Editing a nanobody against a phage gp6-like head-tail connector protein

The starting design is a 123-residue nanobody: QVQLVESGGGLVQAGGSLRLSCAASGSTSGTNAMGWYRQAPGKERELVAAITDGGRIVYADSVKGRFTISRDNAKNTVYLQMNSLKPEDTAVYYCNFLQIITSGGSISFSDYWGKGTPVTVSS

Its target is a phage gp6-like head-tail connector protein: MPMPTLADLKTHLRIRHGHEDADLQMKLDAAIDNASQFINRPIPWTDEAGDPVDVPNSVRLGILIIAAELYSNREQSVVGTIYTSIPKAENMLHFYRVGLGI

This is the structural model for those sequences.
């Protein structure tokens, strides 16, 4: 699958306007970075031959779930607020983790 | 906890320039993004520019080509170079540090905000 785009995130959130596009893009970018850290590899990554690997559907969905949560919780702008876990995103990403030394 | 210290705001004539900086200190682990939001009187706070720790950059359309965000990861400091300033850029500018920590079965989100630095662009 291709990398998730701003359009994909907006579809996931059912947003049809454009006036939050920069904020949504930033949250998508942060979610990609977070997912990459979680699986301990760049997204997209390459196989052993150096060829690009298509982003697995579960990784793509994990990214969208994280970004959606960042967007939905934006109204809770409290310093130091910790949100509860999102097990669906973790489960979507877990299979693709490398270097497990958790 | 993360603390943010902003500097560089002030009064400037249209066409002028300002450089904002924001230093983050404290527990800065995990995935993060730093950036600037602004809020003019009677308007909602809006994203101006952001940069992730992975180097991805976003600008609001209204500032593209005039503002440049950069980041010194060693100092956890973000800079906003604001050129060709216009009266509509008048606002309070807030530094933001978005932190995402994933560990075990948890993802934790925290937004940290600076106190804000006023920018006034006179015509």
């Amino acid at each position: 699958m291709p990398m998730p785009t701003l359009a994909d995130l907006k579809t996931h959130l059912r947003i049809r306007h454009g006036h939050e596009d920069a904020d949504l893009q930033m949250k998508l970018d942060a979610a990609i970075d977070n997912a990459s850290q979680f699986i301990n590899r760049p997204i997209p990554w390459t196989d052993e031959a150096g060829d690009p690997v298509d982003v697995p559907n579960s990784v793509r969905l994990g990214i969208l779930i994280i970004a959606a949560e960042l967007y939905s919780n934006r109204e809770q702008s409290v310093v130091g607020t910790i949100y509860t876990s999102i097990p669906k995103a973790e489960n979507m990403l877990h299979f693709y983790r490398v270097g497990l030394g958790i | 906890q993360v603390q943010l210290v902003e500097s560089g705001g002030g009064l400037v004539q249209a066409g002028g320039s300002l450089r904002l900086s924001c230093a983050a200190s404290g527990s800065t682990s995990g995935t993060n993004a730093m950036g600037w939001y602004r809020q003019a009187p009677g308007k909602e706070r809006e994203l101006v520019a952001a940069i992730t720790d992975g180097g991805r950059i976003v600008y609001a359309d209204s500032v593209k080509g005039r503002f440049t965000i950069s980041r010194d990861n060693a100092k956890n400091t973000v800079y906003l170079q604001m050129n060709s300033l216009k009266p509509e850029d008048t606002a309070v500018y807030y530094c933001n540090f978005l932190q995402i920590i994933t560990s075990g079965g948890s993802i934790s989100f925290s937004d940290y905000w600076g106190k804000g630095t006023p920018v006034t662009v006179s015509s």

All structures and binding outcomes here are computed predictions, not experimental measurements. Residues are numbered sequentially along each chain, not by an antibody scheme.

The nanobody sits against a largely helical surface. In CDR1, T31 hydrogen-bonds to target N34 and Q37, while T52, R56 and the backbone of G54 in CDR2 converge on target D33. CDR3 lays L98, I100 and F109 against target L70, and framework residues Y37 and L47 meet target D23 and A22. Each trial edits the best design so far, called the parent sequence.

1. Does T52M/G104D/S106Y compromise recognition of the target? Result: No, predicted recognition is essentially unaffected, and the parent sequence stays. Methionine gives up threonine's hydrogen bond to target D33 and rests against target D29 and A30. Binder D104 finds no lasting partner, and Y106 only grazes the target. Binder G54 also loses its bond to target D33, but new contacts between binder I107 and target E90 may compensate.

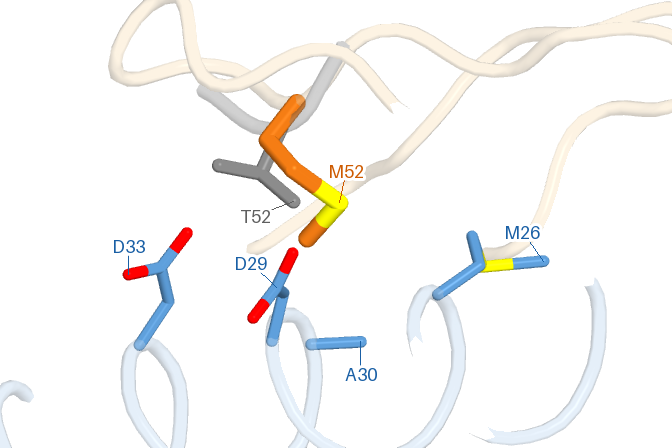
T52M beside target M26, D29, A30 and D33, with the old side chain gray, the new one orange and target residues blue. Here and below, any dashes link polar atoms that lie close in one sampled model; the text goes by what most predictions agree on, which may be fewer bonds.

2. Tighter or looser binding after I100L? Result: Tighter, as modelled, and the edit is carried forward. This CDR3 residue keeps its contacts with target N34 and L70 and leaves A30, while binder I107 gains packing and a backbone hydrogen bond with target E90. Leucine branches farther from the backbone than isoleucine, which may help the loop settle.

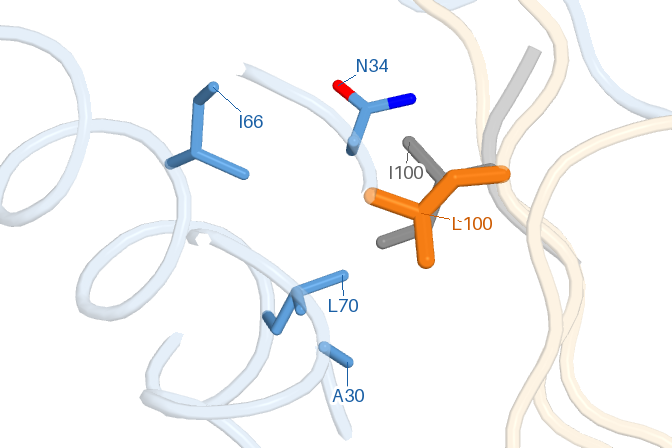
I100L among target A30, N34, I66 and L70.

3. Does binding survive T31D intact? Result: No, it is predicted to weaken, and the edit is dropped. Aspartate keeps the hydrogen bond to target Q37 but loses threonine's packing against target D33 and N34, and several hydrophobic CDR3 contacts disappear. Placing a negative charge near target D33 is a plausible cause.

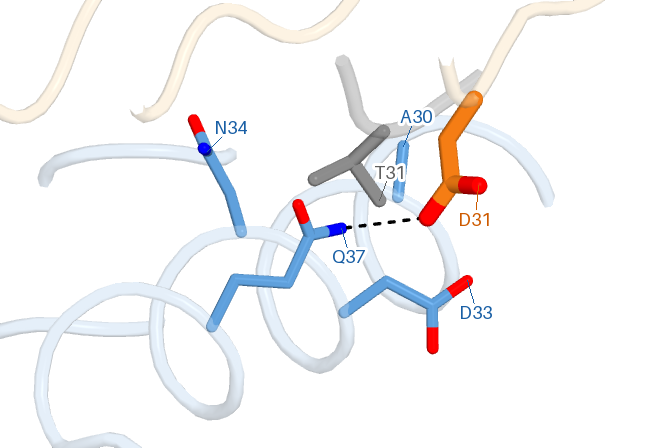
T31D with target A30, D33, N34 and Q37.

4. Is the G54Y/N96S variant a stronger or weaker binder than the parent sequence? Result: Neither, it is predicted to be about on par and is not kept. Tyrosine leans on target D33 where glycine made a backbone hydrogen bond, perhaps an even exchange. Binder position 96, at the base of CDR3, has no stable target contact before or after.

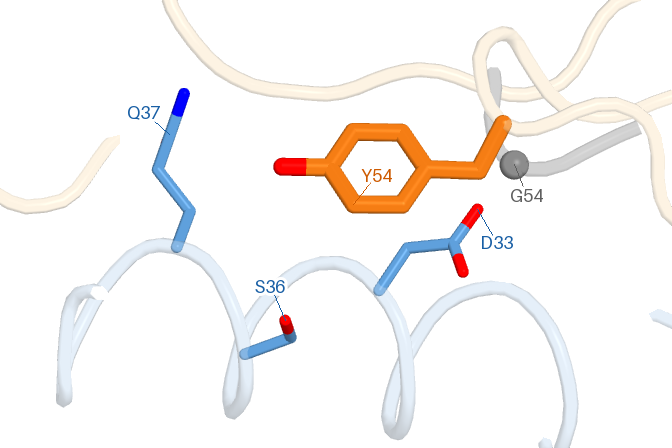
G54Y near target D33, S36 and Q37.

5. Does G54Q/G105W give better affinity than the parent sequence has? Result: No, computed affinity is about equal, so neither edit is kept. Glutamine likewise trades the backbone bond to target D33 for packing. In CDR3, glycine only skimmed target F38, E90 and R97, whereas tryptophan reaches target H94, with no evident net benefit.

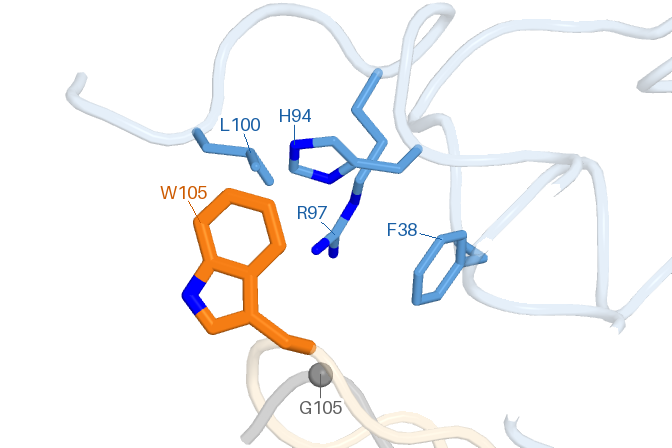
G105W with target F38, H94 and R97.

6. What's the likely effect of I107Y? Result: Likely a loss in binding, by prediction, so isoleucine stays. It lies against target F38 and E90, and tyrosine extends this to target N34, I66, I86, A89 and L93, while the backbone hydrogen bond moves from target E90 to I86. The added contacts do not explain the loss, though a bulky ring with a polar tip may suit this mostly hydrophobic site poorly.

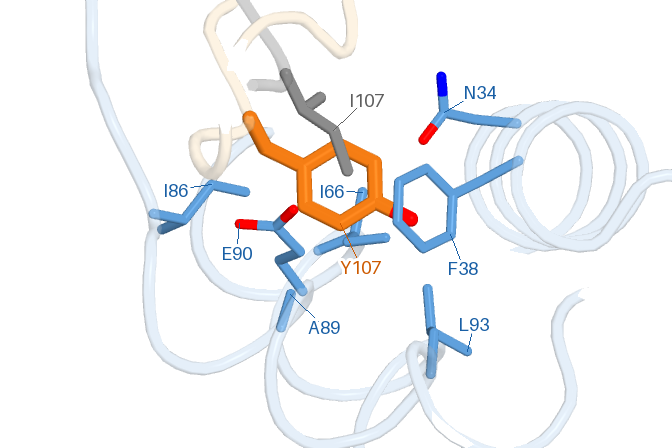
I107Y among target N34, F38, I66, I86, A89, E90 and L93.

7. Does T31V/F109L compromise recognition of the target? Result: Yes, modelled recognition is compromised, and both edits are dropped. Valine preserves packing in CDR1 but lacks the hydroxyl that bonded to target Q37. Leucine still touches target E69, L70 and N73, and exchanges packing against target T84 for a backbone hydrogen bond. Either the missing hydroxyl or the missing ring could be responsible.

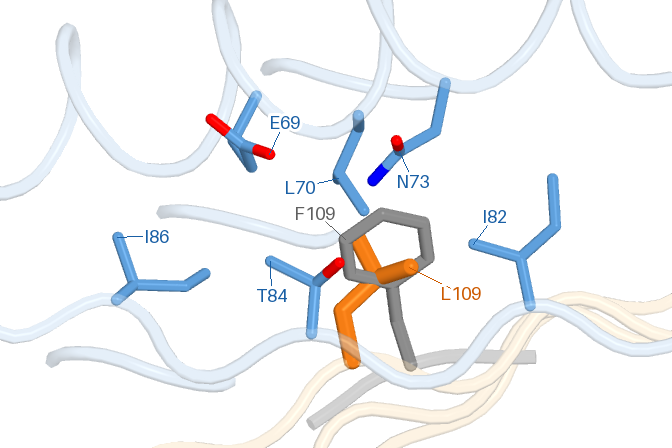
F109L with target E69, L70, N73, I82, T84 and I86.

8. Tighter or looser binding after G54A/L98F? Result: Neither, really, in the prediction, and the parent sequence stands. Alanine loses glycine's bond to target D33. In CDR3, phenylalanine keeps leucine's contact with target L70 but shifts from target M26 to K27 and A30. Contacts come and go elsewhere too, suggesting that the ring is accommodated without improving the fit.

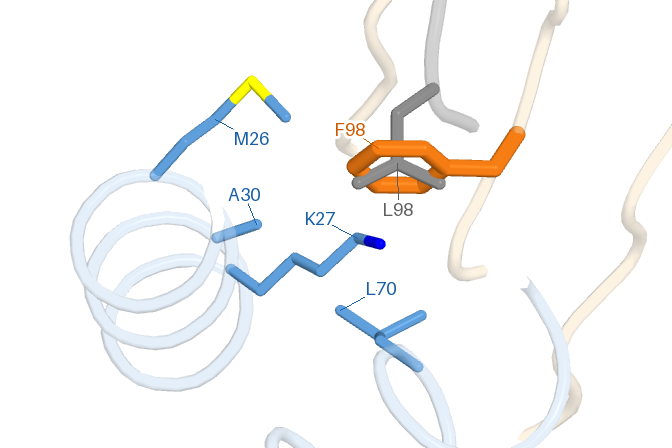
L98F beside target M26, K27, A30 and L70.

9. Does binding survive A50F/G105Y intact? Result: No, it is expected to weaken, and the pair is discarded. Phenylalanine in CDR2 touches target M26, as alanine did, and tyrosine reaches target H94, which glycine did not. Because a large residue at binder position 105 was tolerated in trial 5, crowding at position 50 is the likelier cause, although neither edit is tested alone.

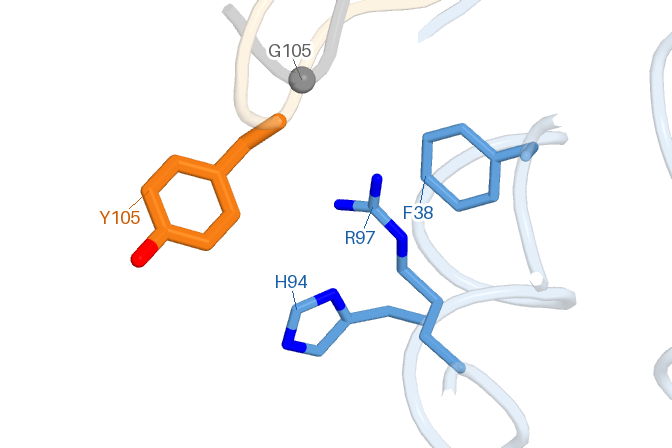
G105Y near target F38, H94 and R97.

10. Is the G54S/S106R variant a stronger or weaker binder than the parent sequence? Result: Stronger, as computed, and both edits are carried forward. Binder S54 hydrogen-bonds to target D33 in place of glycine's backbone bond. At position 106 in CDR3, serine hardly reached target E90, whereas arginine lies against it and forms a salt bridge. Both edits suit an acidic partner, and their contributions cannot be separated.

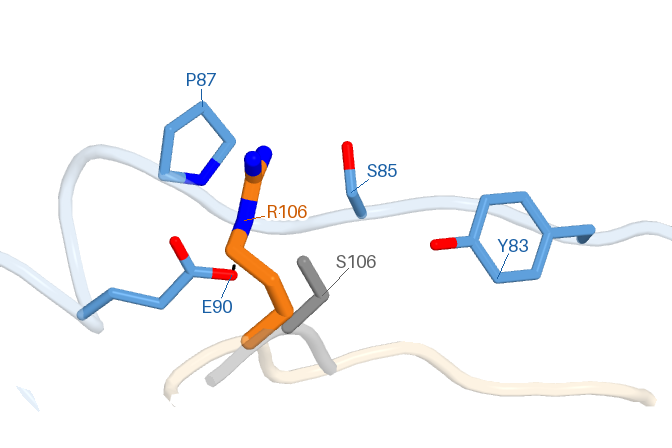
S106R with target Y83, S85, P87 and E90.

11. Does T102S/Y112R give better affinity than the parent sequence has? Result: No, predicted affinity is about equal, and these CDR3 edits are set aside. Serine retains threonine's contact with target F38 and adds a hydrogen bond to target N34. Arginine replaces tyrosine's packing against target T81 with a bond to the backbone of target G80. The new polar bonds may only repay the cost of displacing water.

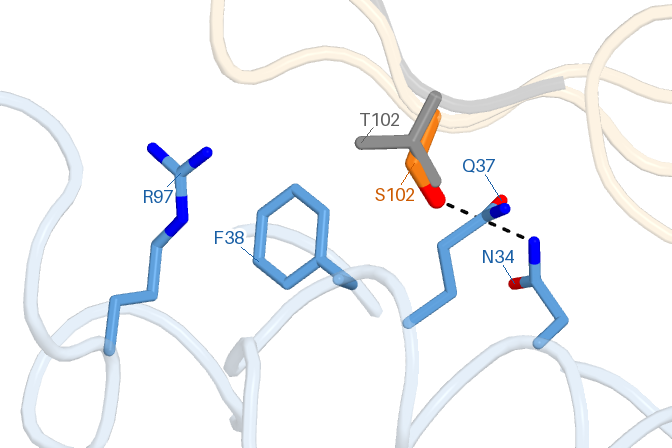
T102S beside target N34, Q37, F38 and R97.

12. What's the likely effect of I107Y/F109L? Result: A large loss in predicted binding, so the parent sequence stays. Binder residue 107 leaves target F38, and its backbone pairing slips from target I86 to T84. The pairing of residue 109 slips from target T84 to I82, and its packing shrinks to target L70. This shifted alignment of CDR3 probably explains the loss, and each edit has already appeared in a variant predicted to be weaker.

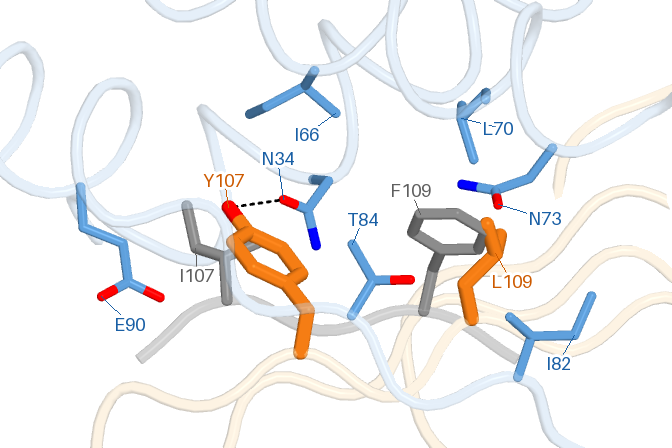
I107Y/F109L among target N34, I66, L70, N73, I82, T84 and E90.

13. Does Y112F compromise recognition of the target? Result: No, computed recognition is about unchanged, and tyrosine is retained. Either ring rests against target T81, so the hydroxyl appears to contribute little at this end of CDR3.

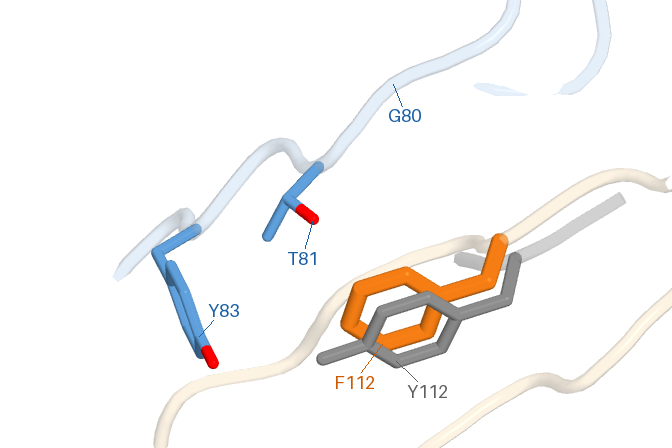
Y112F near target G80, T81 and Y83.

14. Tighter or looser binding after S108L/F109H/D111S? Result: Tighter, by prediction, and all three CDR3 edits are carried forward. Leucine keeps serine's contact with target Y83 and adds S85. Histidine preserves phenylalanine's packing and its backbone pairing with target T84, while adding a hydrogen bond to target E69. D111S removes a charge that only brushed the target loop, and binder Q99 and I101 now also engage target Y83. Fuller coverage of that tyrosine and a polar ring beside target E69 may both help, but no edit is isolated.

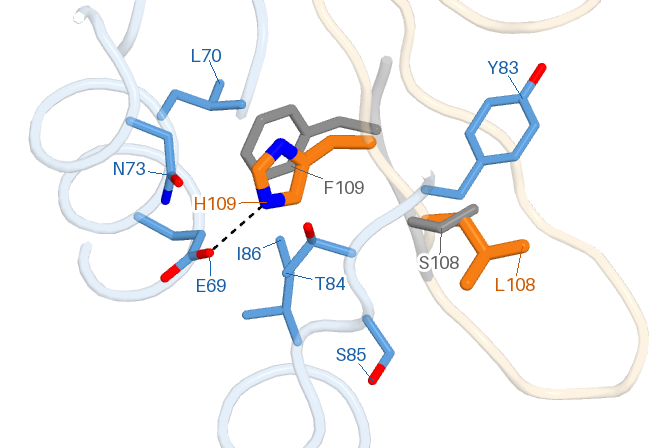
F109H and S108L with target E69, L70, N73, Y83, T84, S85 and I86.

15. Does binding survive R56F/R106N intact? Result: No, modelled binding weakens, and both arginines stay. Phenylalanine still touches target D29 but cannot form the salt bridge to target D33. Asparagine loses the salt bridge to target E90 and the hydrogen bond to target S85. Charge pairing probably matters on this acidic surface, though either edit could dominate the loss.

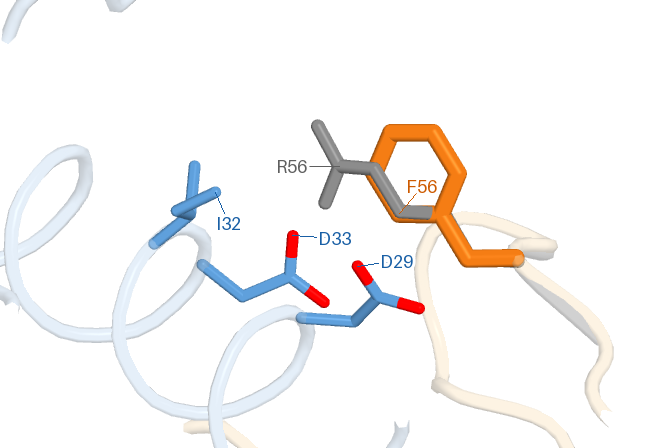
R56F beside target D29, I32 and D33.

16. Is the I101V variant a stronger or weaker binder than the parent sequence? Result: Neither, its predicted binding is about on par, and isoleucine stays. Valine is one carbon shorter and merely grazes target Y83, where isoleucine was in firm contact. Binder L108 still covers that ring, which may make the loss easy to absorb.

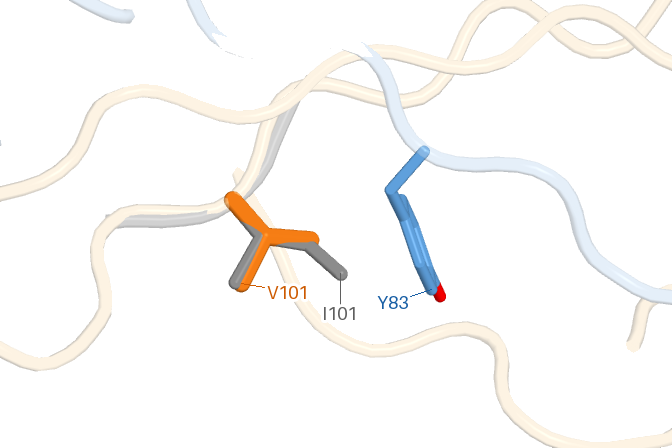
I101V next to target Y83.

The best design comes from trial 14 and carries G54S/I100L/S106R/S108L/F109H/D111S. It is predicted to bind far better than the starting design, with a confidently modelled interface.

Its sequence is: QVQLVESGGGLVQAGGSLRLSCAASGSTSGTNAMGWYRQAPGKERELVAAITDSGRIVYADSVKGRFTISRDNAKNTVYLQMNSLKPEDTAVYYCNFLQLITSGGRILHSSYWGKGTPVTVSS

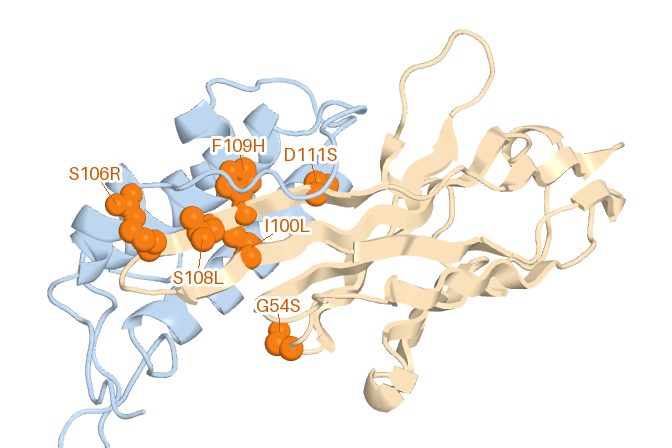
The whole final complex, with the target pale blue, the binder pale orange and the side chains that differ from the start shown as orange spheres.

The predictions favor a binder that covers this target's hydrophobic patches and meets its acidic residues with positive charges or hydrogen-bond donors. Binder L98 and L100 supply aliphatic packing around target M26, A30 and L70. Binder T52, S54 and R56 surround target D33, R106 pairs with target E90, and T31 offers a small, neutral hydroxyl side chain near target N34 and Q37. CDR3 does best with isoleucine at 107 and a ring at 109, histidine in the best design, their backbones paired with target I86 and T84 while binder L108 covers target Y83.

Binder positions 54, 101 and 112 appear more forgiving. The predictions argue against aspartate at 31 and tyrosine at 107, especially alongside leucine at 109, and against removing both salt-bridging arginines. Less certainly, they favor keeping position 50 small.